Researcher: The target is the ABM domain-containing protein from Haladaptatus.

Target sequence: MSEVVLVRQQLRPRKTEKLREWCAELEAREDEVMETLDNERVFTEARFLRSSEDGDFLFTFMEADDIEATKEAVEASEFDIDDDHAEVMDDVLVSGSTELLTPLDYFSNSARM

Starting minibinder: MDLRKVFDEYAKLIKENPDETLKKALKKVVKKFGLNEKEAKALGSPVMPNNSGGAGDSEEEMFKKFEKLYKKLQ

This is the structural model for those sequences.
Amino acid sequence: MSEVVLVRQQLRPRKTEKLREWCAELEAREDEVMETLDNERVFTEARFLRSSEDGDFLFTFMEADDIEATKEAVEASEFDIDDDHAEVMDDVLVSGSTELLTPLDYFSNSARM
Amino acid sequence: MDLRKVFDEYAKLIKENPDETLKKALKKVVKKFGLNEKEAKALGSPVMPNNSGGAGDSEEEMFKKFEKLYKKLQ
């Protein structure tokens, strides 16, 4: 059974477009992204933006074989794209704003193709 | 080096100065405690990847990672 996490982070004022541009760049560099996901044993990673009058928030869903092993692999990463990602995230996210949401349930239908 | 004191200062700066990047907060701690490059990397690595955030660690978990990385320098 894989493990899932959902994290919410707050964006700095006027940094949302930079985040959108970076996510678009990640999609354009999909082969590099997939290499990192393989190294991390992450099965699914998805990002969601919530916009509101009170600010913008980034929600990140991740499904992995073993979340603690994933964290260790990320920390040890030598991939340039991971360095780029960390730099962008430091610029666009409010420092210390990370909140781990409590998972309630998770279903993954094995009929998926 | 007093690892707890160093880490607690970094965590305090992050909480008190949300408008500053983690990189800037780390530079302040480096200056205050005289950290070398390897020590600075050990302090910054556990906190930095909010990658994703998908993986948010507690402060205590991050301290233990810092301590582990620091011990490898010895």
């Amino acid at each position: 059974m894989s493990e899932v996490v959902l994290v919410r982070q707050q964006l700095r004022p006027r940094k949302t477009e930079k985040l959108r541009e970076w996510c678009a760049e990640l999609e354009a560099r999909e082969d590099e992204v997939m290499e990192t996901l393989d190294n991390e044993r992450v099965f699914t990673e998805a990002r969601f933006l919530r916009s509101s009058e009170d600010g913008d928030f980034l929600f990140t869903f991740m499904e992995a074989d073993d979340i603690e092993a994933t964290k260790e692999a990320v920390e040890a990463s030598e991939f340039d794209i991971d360095d780029d990602h960390a730099e962008v995230m430091d610029d666009v996210l409010v420092s210390g704003s990370t909140e781990l949401l409590t998972p309630l349930d998770y279903f993954s239908n094995s009929a998926r193709m | 080096m007093d690892l707890r004191k160093v880490f607690d200062e970094y965590a305090k700066l992050i909480k008190e100065n949300p408008d500053e990047t983690l990189k800037k907060a780390l530079k302040k701690v480096v200056k205050k405690f005289g950290l070398n490059e390897k020590e600075a990397k050990a302090l910054g690595s556990p906190v930095m990847p909010n990658n994703s955030g998908g993986a948010g660690d507690s402060e205590e978990e991050m301290f233990k990672k810092f301590e582990k990385l620091y011990k490898k320098l010895q």

Modeller: Every structure and binding outcome here is a computed prediction, and none comes from measurement.

Researcher: The variant with P18T and K23R is predicted to bind about as well as the starting design. True or false?

Modeller: False, it is predicted to bind worse. The binder's loop residue Pro18 and helix 2 residue Lys23 make backbone hydrogen bonds to target Arg12 and Asp90, respectively. The variant has no reliable placement on the target, and neither substitution can be singled out. The start remains the working design.

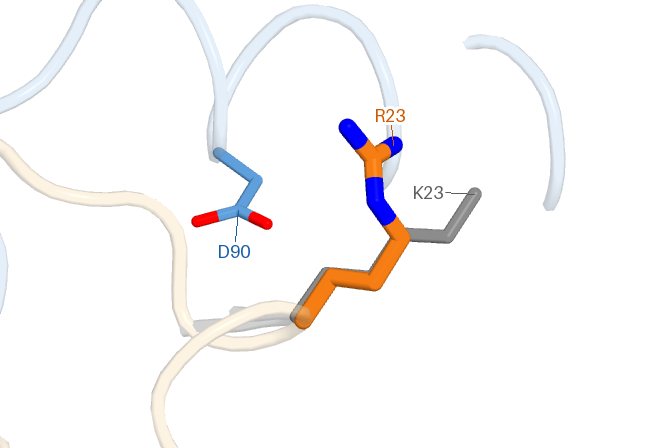
K23R near target Asp90, overlaid on the earlier pose, with the old side chain gray, the new one orange and the target blue. Only one of the repeated predictions is pictured each time, with dashes for its possible hydrogen bonds; the description keeps to bonds found in a majority of the models.

Researcher: Briefly, what do N51Q and G56L do to predicted binding?

Modeller: Little, so neither is kept. In binder helix 3, Asn51 hydrogen-bonds to target His85, whereas glutamine only brushes it. In the following loop, Leu56 rests against target Val5, Lys71 and Leu100, adding packing that glycine lacks, but binder Ala55 loses its backbone bond to Lys71. Gains and losses may cancel.

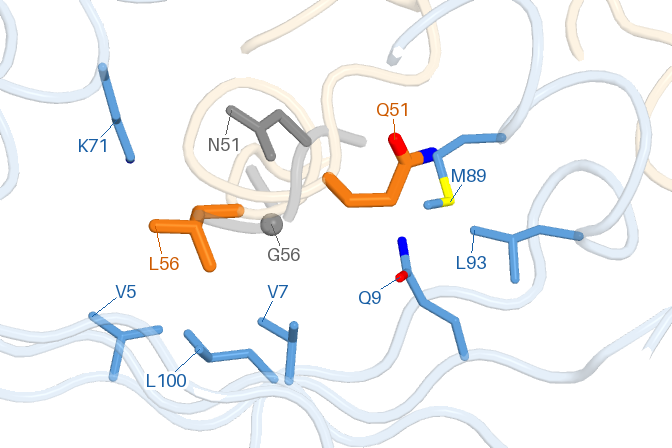
N51Q and G56L with target Val5, Lys71, Met89 and Leu100.

Researcher: Does K65Y leave predicted binding intact?

Modeller: No, it impairs it. Lys65, in binder helix 4, forms a salt bridge with target Glu75. Neutral tyrosine cannot supply that charge, which may matter in this pose, though the variant's placement is too uncertain to tell.

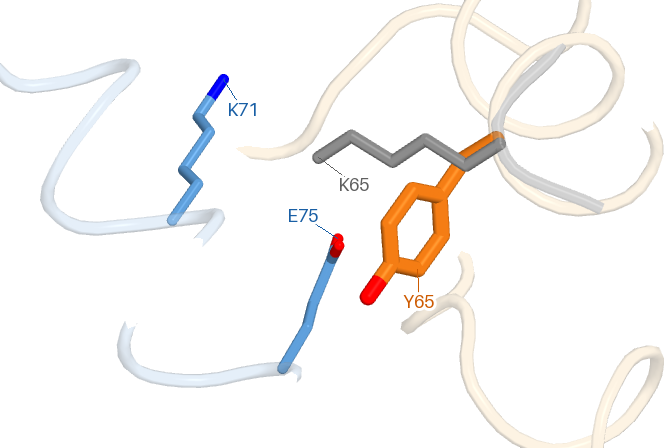
K65Y near target Lys71 and Glu75, overlaid on the earlier pose.

Researcher: How do L22M and N51Q affect predicted binding strength?

Modeller: It decreases. Leu22, in binder helix 2, nestles against target Asp90 and Ser95, while binder Asn51 engages target His85. Both replacements are longer, but without a dependable model of the complex their effects cannot be separated.

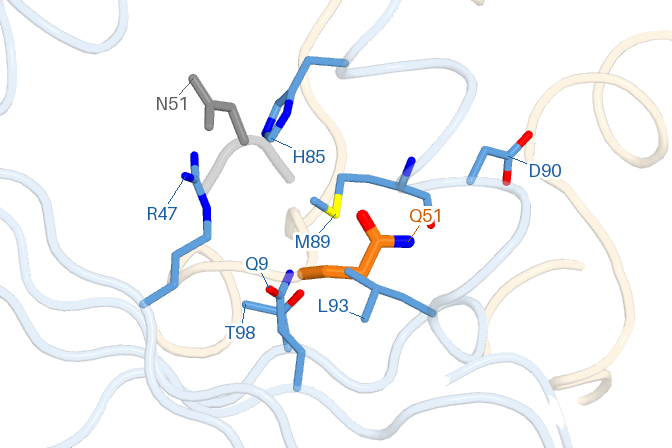
N51Q near target Gln9, His85 and Met89, overlaid on the earlier pose.

Researcher: Do L22M and K23S leave predicted binding unchanged?

Modeller: No, it goes down, and no convincing pose emerges. Binder Leu22 and Lys23 both hydrogen-bond to target Asp90 through their backbones. Methionine and serine could do that too, so the cause may lie in side-chain fit or local shape.

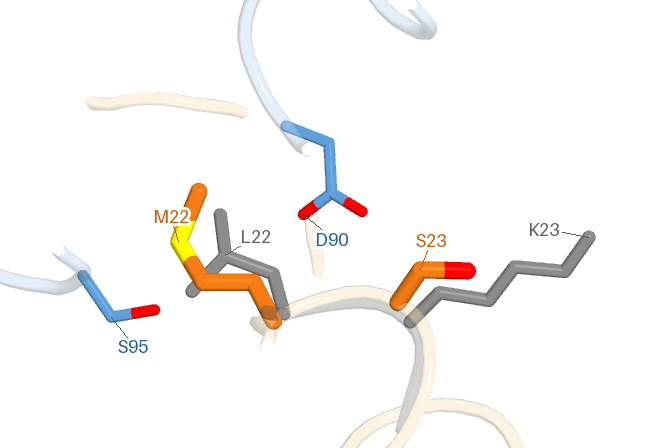
L22M and K23S with target Asp90 and Ser95.

Researcher: Is N50P likely to harm binding?

Modeller: Yes, it is predicted to be harmful. Binder Asn50 only grazes target Gln9, Met89 and Leu93, and the variant's position is uncertain. Proline lacks a backbone NH and may distort helix 3.

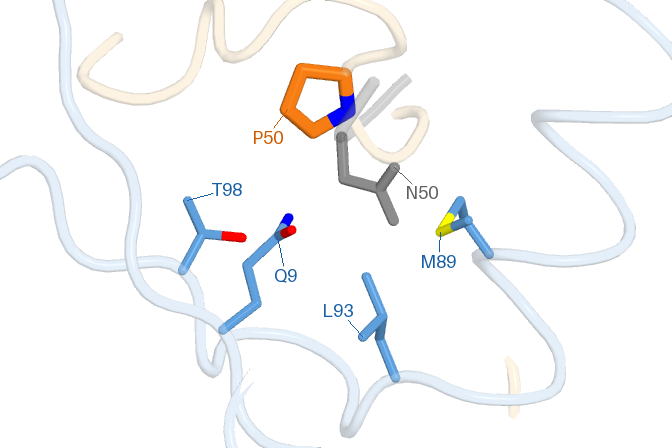
N50P with target Gln9, Met89, Leu93 and Thr98.

Researcher: With P18L and A55E, predicted binding about equals the working design's. True or false?

Modeller: False, it is worse. Binder Pro18 and Ala55 make backbone bonds to target Arg12 and Lys71, respectively. The substitutions loosen one loop and add charge to another, but no trustworthy pose shows which matters.

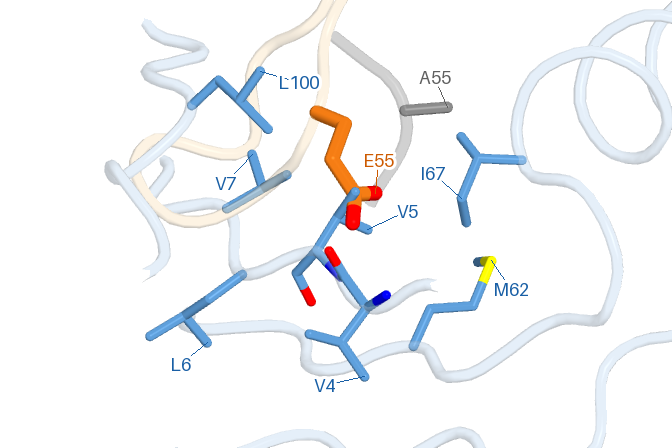
A55E near target Val5, Val7 and Met62, overlaid on the earlier pose.

Researcher: Briefly, N51L and predicted binding?

Modeller: About the same, so it is not kept. Binder residue 51 trades its hydrogen bond with target His85 for hydrophobic contact with Val5 and Met62 as the pose shifts. Binder Lys41 gains a salt bridge to target Asp83, while binder Pro18 and Asp19 release target Arg12. One arrangement seems to replace another of similar merit.

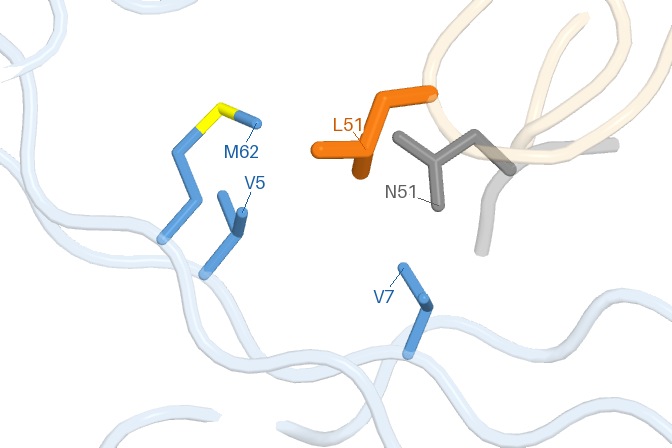
N51L with target Val5, Val7 and Met62, the old binder overlaid on the new pose.

Researcher: Do P18N and M48F leave predicted binding intact?

Modeller: No, they weaken it. Binder Pro18 bonds to target Arg12, and Met48, in binder helix 3, lies against target Ala86 and Asp90. A looser loop or a bulky ring could be responsible, but the new contacts are unresolved.

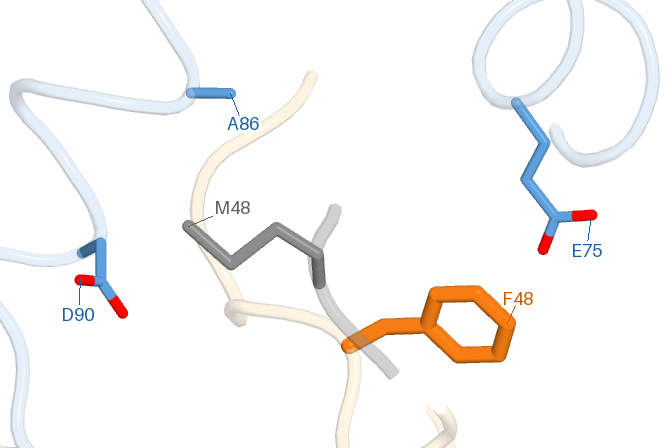
M48F with target Glu75, Ala86 and Asp90.

Researcher: What is the impact of P18I on predicted binding strength?

Modeller: It decreases, with no reliable pose. This time the change at binder Pro18 stands alone. Proline's ring restricts the backbone, so it may hold the loop in a shape suited to bonding with target Arg12.

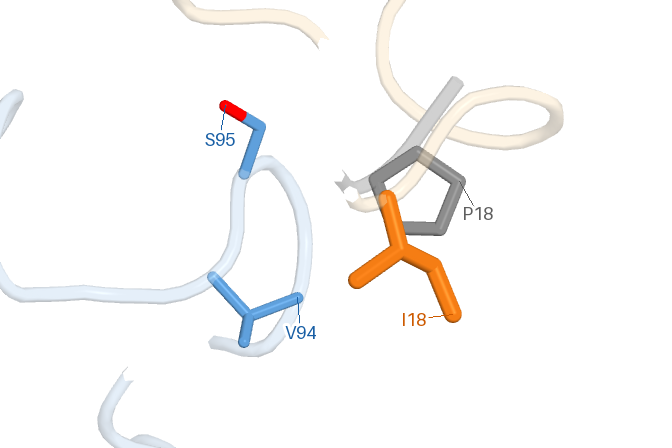
P18I near target Val94 and Ser95, overlaid on the earlier pose.

Researcher: Do M48F and K65F leave predicted binding unchanged?

Modeller: No, it falls. Rigid rings replace binder Met48, beside target Ala86 and Asp90, and binder Lys65, the partner of target Glu75. The variant cannot be placed with confidence, and either change could be the cause.

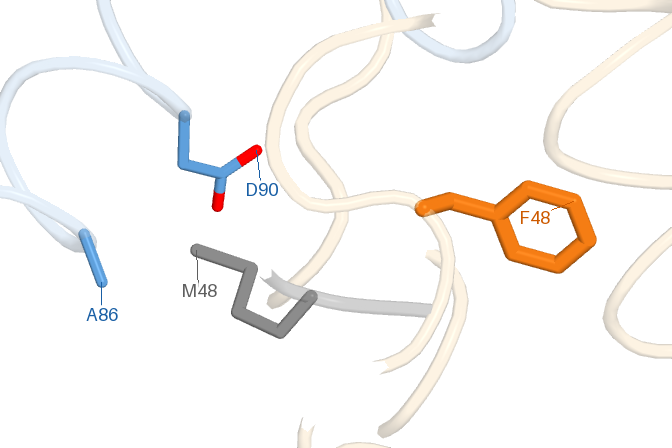
M48F near target Ala86 and Asp90, overlaid on the earlier pose.

Researcher: Is M48V likely to harm binding?

Modeller: Yes, the prediction is worse and the pose uncertain. Valine is short and branched, and like phenylalanine it lacks methionine's flexibility. Binder Met48 may need that flexible reach to fit against target Ala86 and Asp90.

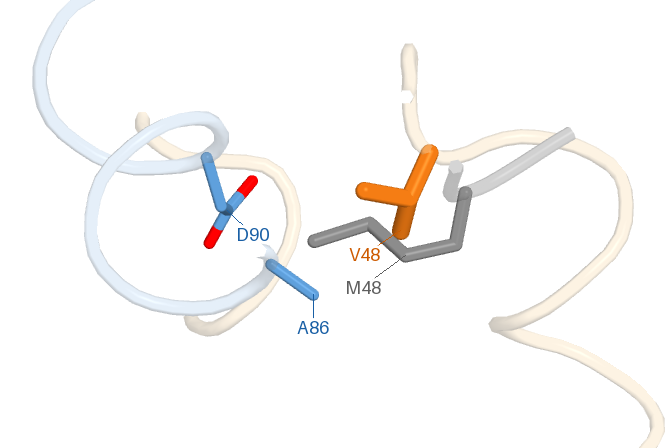
M48V with target Ala86 and Asp90.

Researcher: The variant with E20I and A55L is predicted to bind about as well as the working design. True or false?

Modeller: False, it is predicted to bind far better and becomes the working design. Binder Ile20 keeps glutamate's backbone bonds to target Arg12 and Ser95. Binder Leu55 replaces alanine's backbone bond to target Lys71 with packing against Lys71 and Met62. The pose shifts, easing repulsion between binder Asp57 and target Glu75 but breaking the binder's Lys65 salt bridge, which is evidently dispensable here. Added packing and less negative charge near an acidic surface may both help, though neither substitution is isolated.

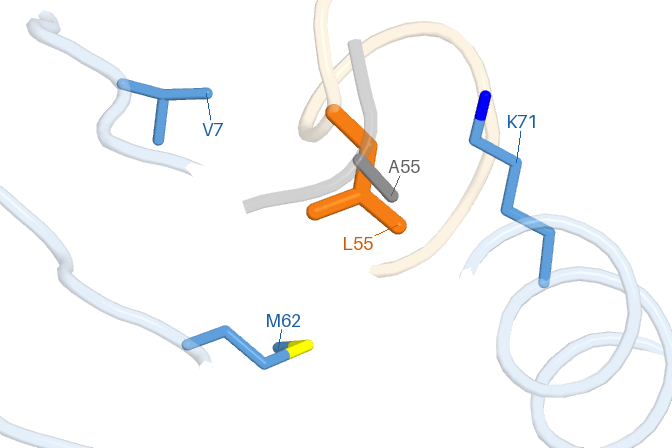
A55L with target Val7, Met62 and Lys71.

Researcher: Briefly, N51Q with G56S and predicted binding?

Modeller: They impair it greatly. Binder Asn51 now lightly touches target Lys71, Val74 and Glu75, and binder Gly56 skims target Val7, Thr98 and Leu100. Those faint contacts do not explain the drop, and the variant has no dependable pose.

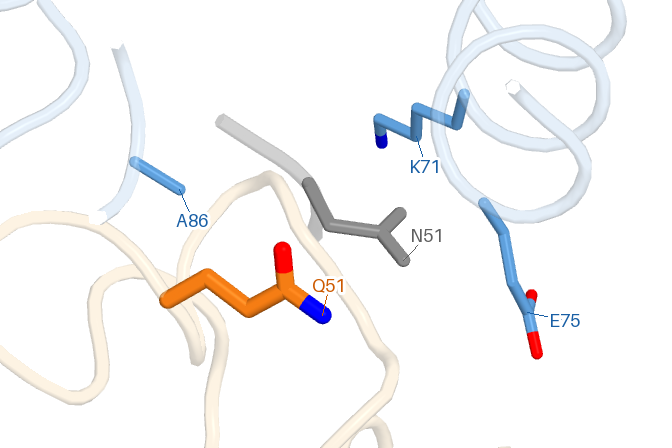
N51Q near target Lys71, Glu75 and Ala86, overlaid on the earlier pose.

Researcher: Do N51Q and G53R leave predicted binding intact?

Modeller: Yes, they improve it greatly, and both enter the working design. The pose shifts, and binder Gln51, in place of the barely engaged asparagine, meets target Leu93 and hydrogen-bonds to the backbone of Gly96, while its own backbone bonds to target Gln9. Binder residue 53, in helix 3, exchanges glycine's backbone bond to target Thr98 for arginine's salt bridges with Glu40 and Glu45 and contact with Val74, despite nearby target Arg47. Since N51Q brings no gain in earlier pairings, glutamine may depend on this new pose.

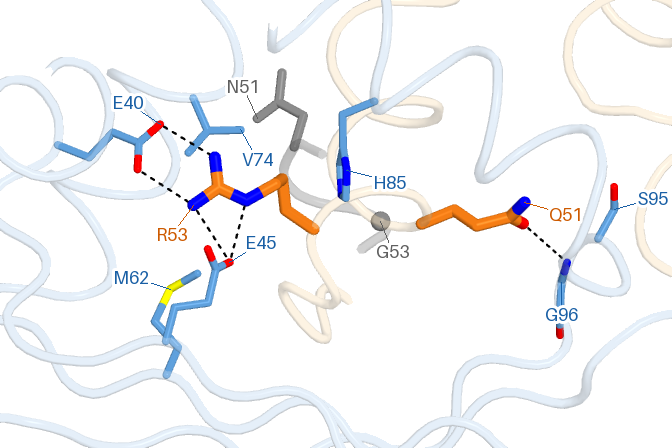
N51Q and G53R with target Glu40, Glu45, Val74 and Gly96, the old binder overlaid on the new pose.

Researcher: How do P18M and Q51N affect predicted binding strength?

Modeller: It decreases sharply. Binder Met18 retains the backbone bond to target Arg12 and adds contact with Val94. Binder Asn51 keeps its bond to target Gln9 but loses Leu93 and Gly96. Asparagine may be too short here, although losing proline could also contribute.

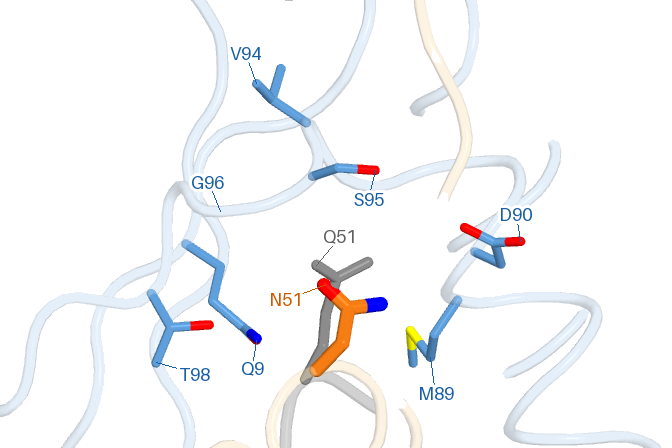
Q51N with target Gln9, Met89 and Gly96.

Researcher: Does P49S leave predicted binding unchanged?

Modeller: No, it goes up, and Ser49 joins the working design. In binder helix 3, proline presses on target Glu75, whereas serine only brushes Val74 and Glu75. Elsewhere, binder Leu22 gains a backbone bond to target Ser95, and binder Met48 meets target Asp90. Binder Leu55 leaves target Met62, and binder Asp57 escapes repulsion from target Glu68. Removing proline may let the helix settle better.

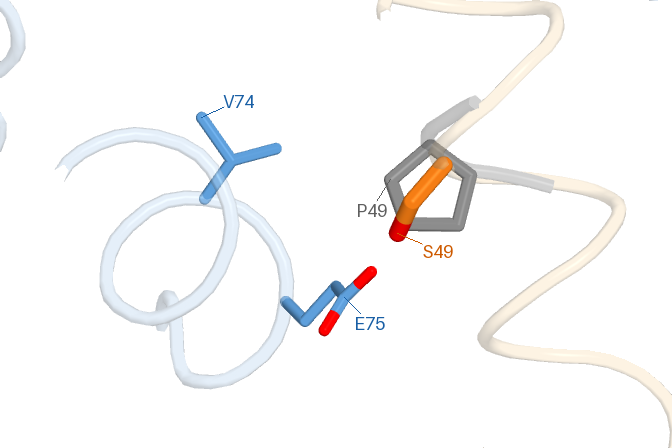
P49S with target Val74 and Glu75.

Researcher: Are L22I and K23P likely to harm binding?

Modeller: Yes, predicted binding is far worse. Binder Ile22 keeps the backbone bond to target Asp90 but loses leucine's bond to Ser95 and its packing on both. Binder Pro23 touches Asp90 but has no NH to donate, so that backbone bond disappears. Binder Met48 also loses Asp90. Together they appear to loosen the grip on this aspartate.

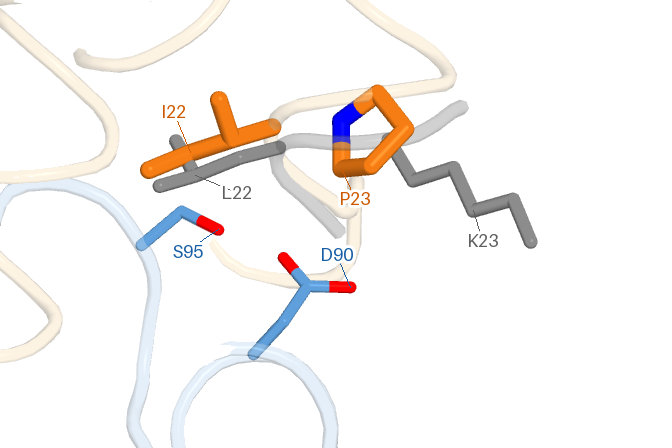
L22I and K23P with target Asp90 and Ser95.

Researcher: With I14T and I20N, predicted binding about equals the working design's. True or false?

Modeller: False, it is worse. In binder helix 1, Thr14 touches target Ser95 as isoleucine does, and binder Asn20 retains the backbone bonds to target Arg12 and Ser95. Neighbouring Asp19 loses its bond to Arg12. The isoleucines may help support the loop, though their separate roles are unknown.

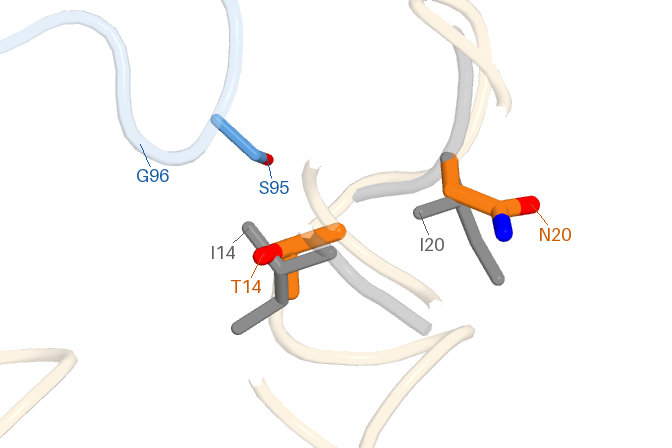
I20N and I14T with target Ser95 and Gly96.

Researcher: Which design is best overall?

Modeller: The one carrying E20I, P49S, N51Q, G53R and A55L. It is predicted to bind far better than the start, with a confidently modelled interface.

Final sequence: MDLRKVFDEYAKLIKENPDITLKKALKKVVKKFGLNEKEAKALGSPVMSNQSRGLGDSEEEMFKKFEKLYKKLQ

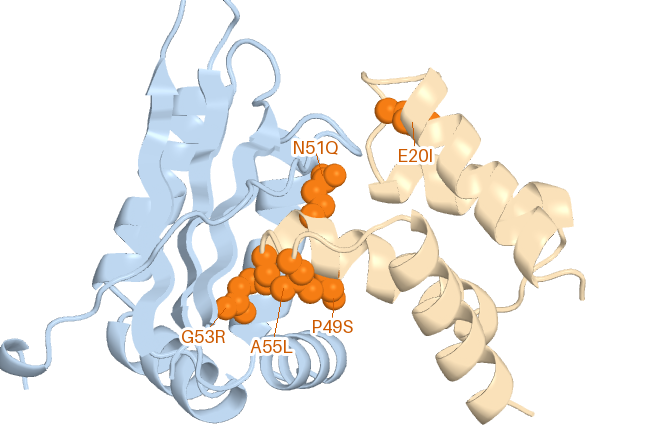
The final complex, with the target pale blue, the binder pale orange and side chains that differ from the start as orange spheres.

Researcher: What does this target want from a binder?

Modeller: The predictions favor a well-shaped backbone at binder positions 18 to 23, hydrogen-bonding to target Arg12, Asp90 and Ser95. That means keeping Pro18, Leu22 and a backbone NH at 23, probably supported by isoleucines at 14 and 20.

In binder helix 3, they favor flexible Met48 against target Ala86 and Asp90, serine over proline at 49, glutamine at 51 reaching target Leu93 and Gly96, and positive Arg53 facing target Glu40 and Glu45. Beyond it, binder Leu55 and Asp57 offer target Lys71 packing and an opposite charge, and binder Lys65 again pairs with target Glu75. Support for positions 20, 51, 53 and 55 comes from paired substitutions.

The predictions disfavor replacing the binder's Pro18 or Met48, putting proline at 23 or 50, and placing an aromatic ring at 65.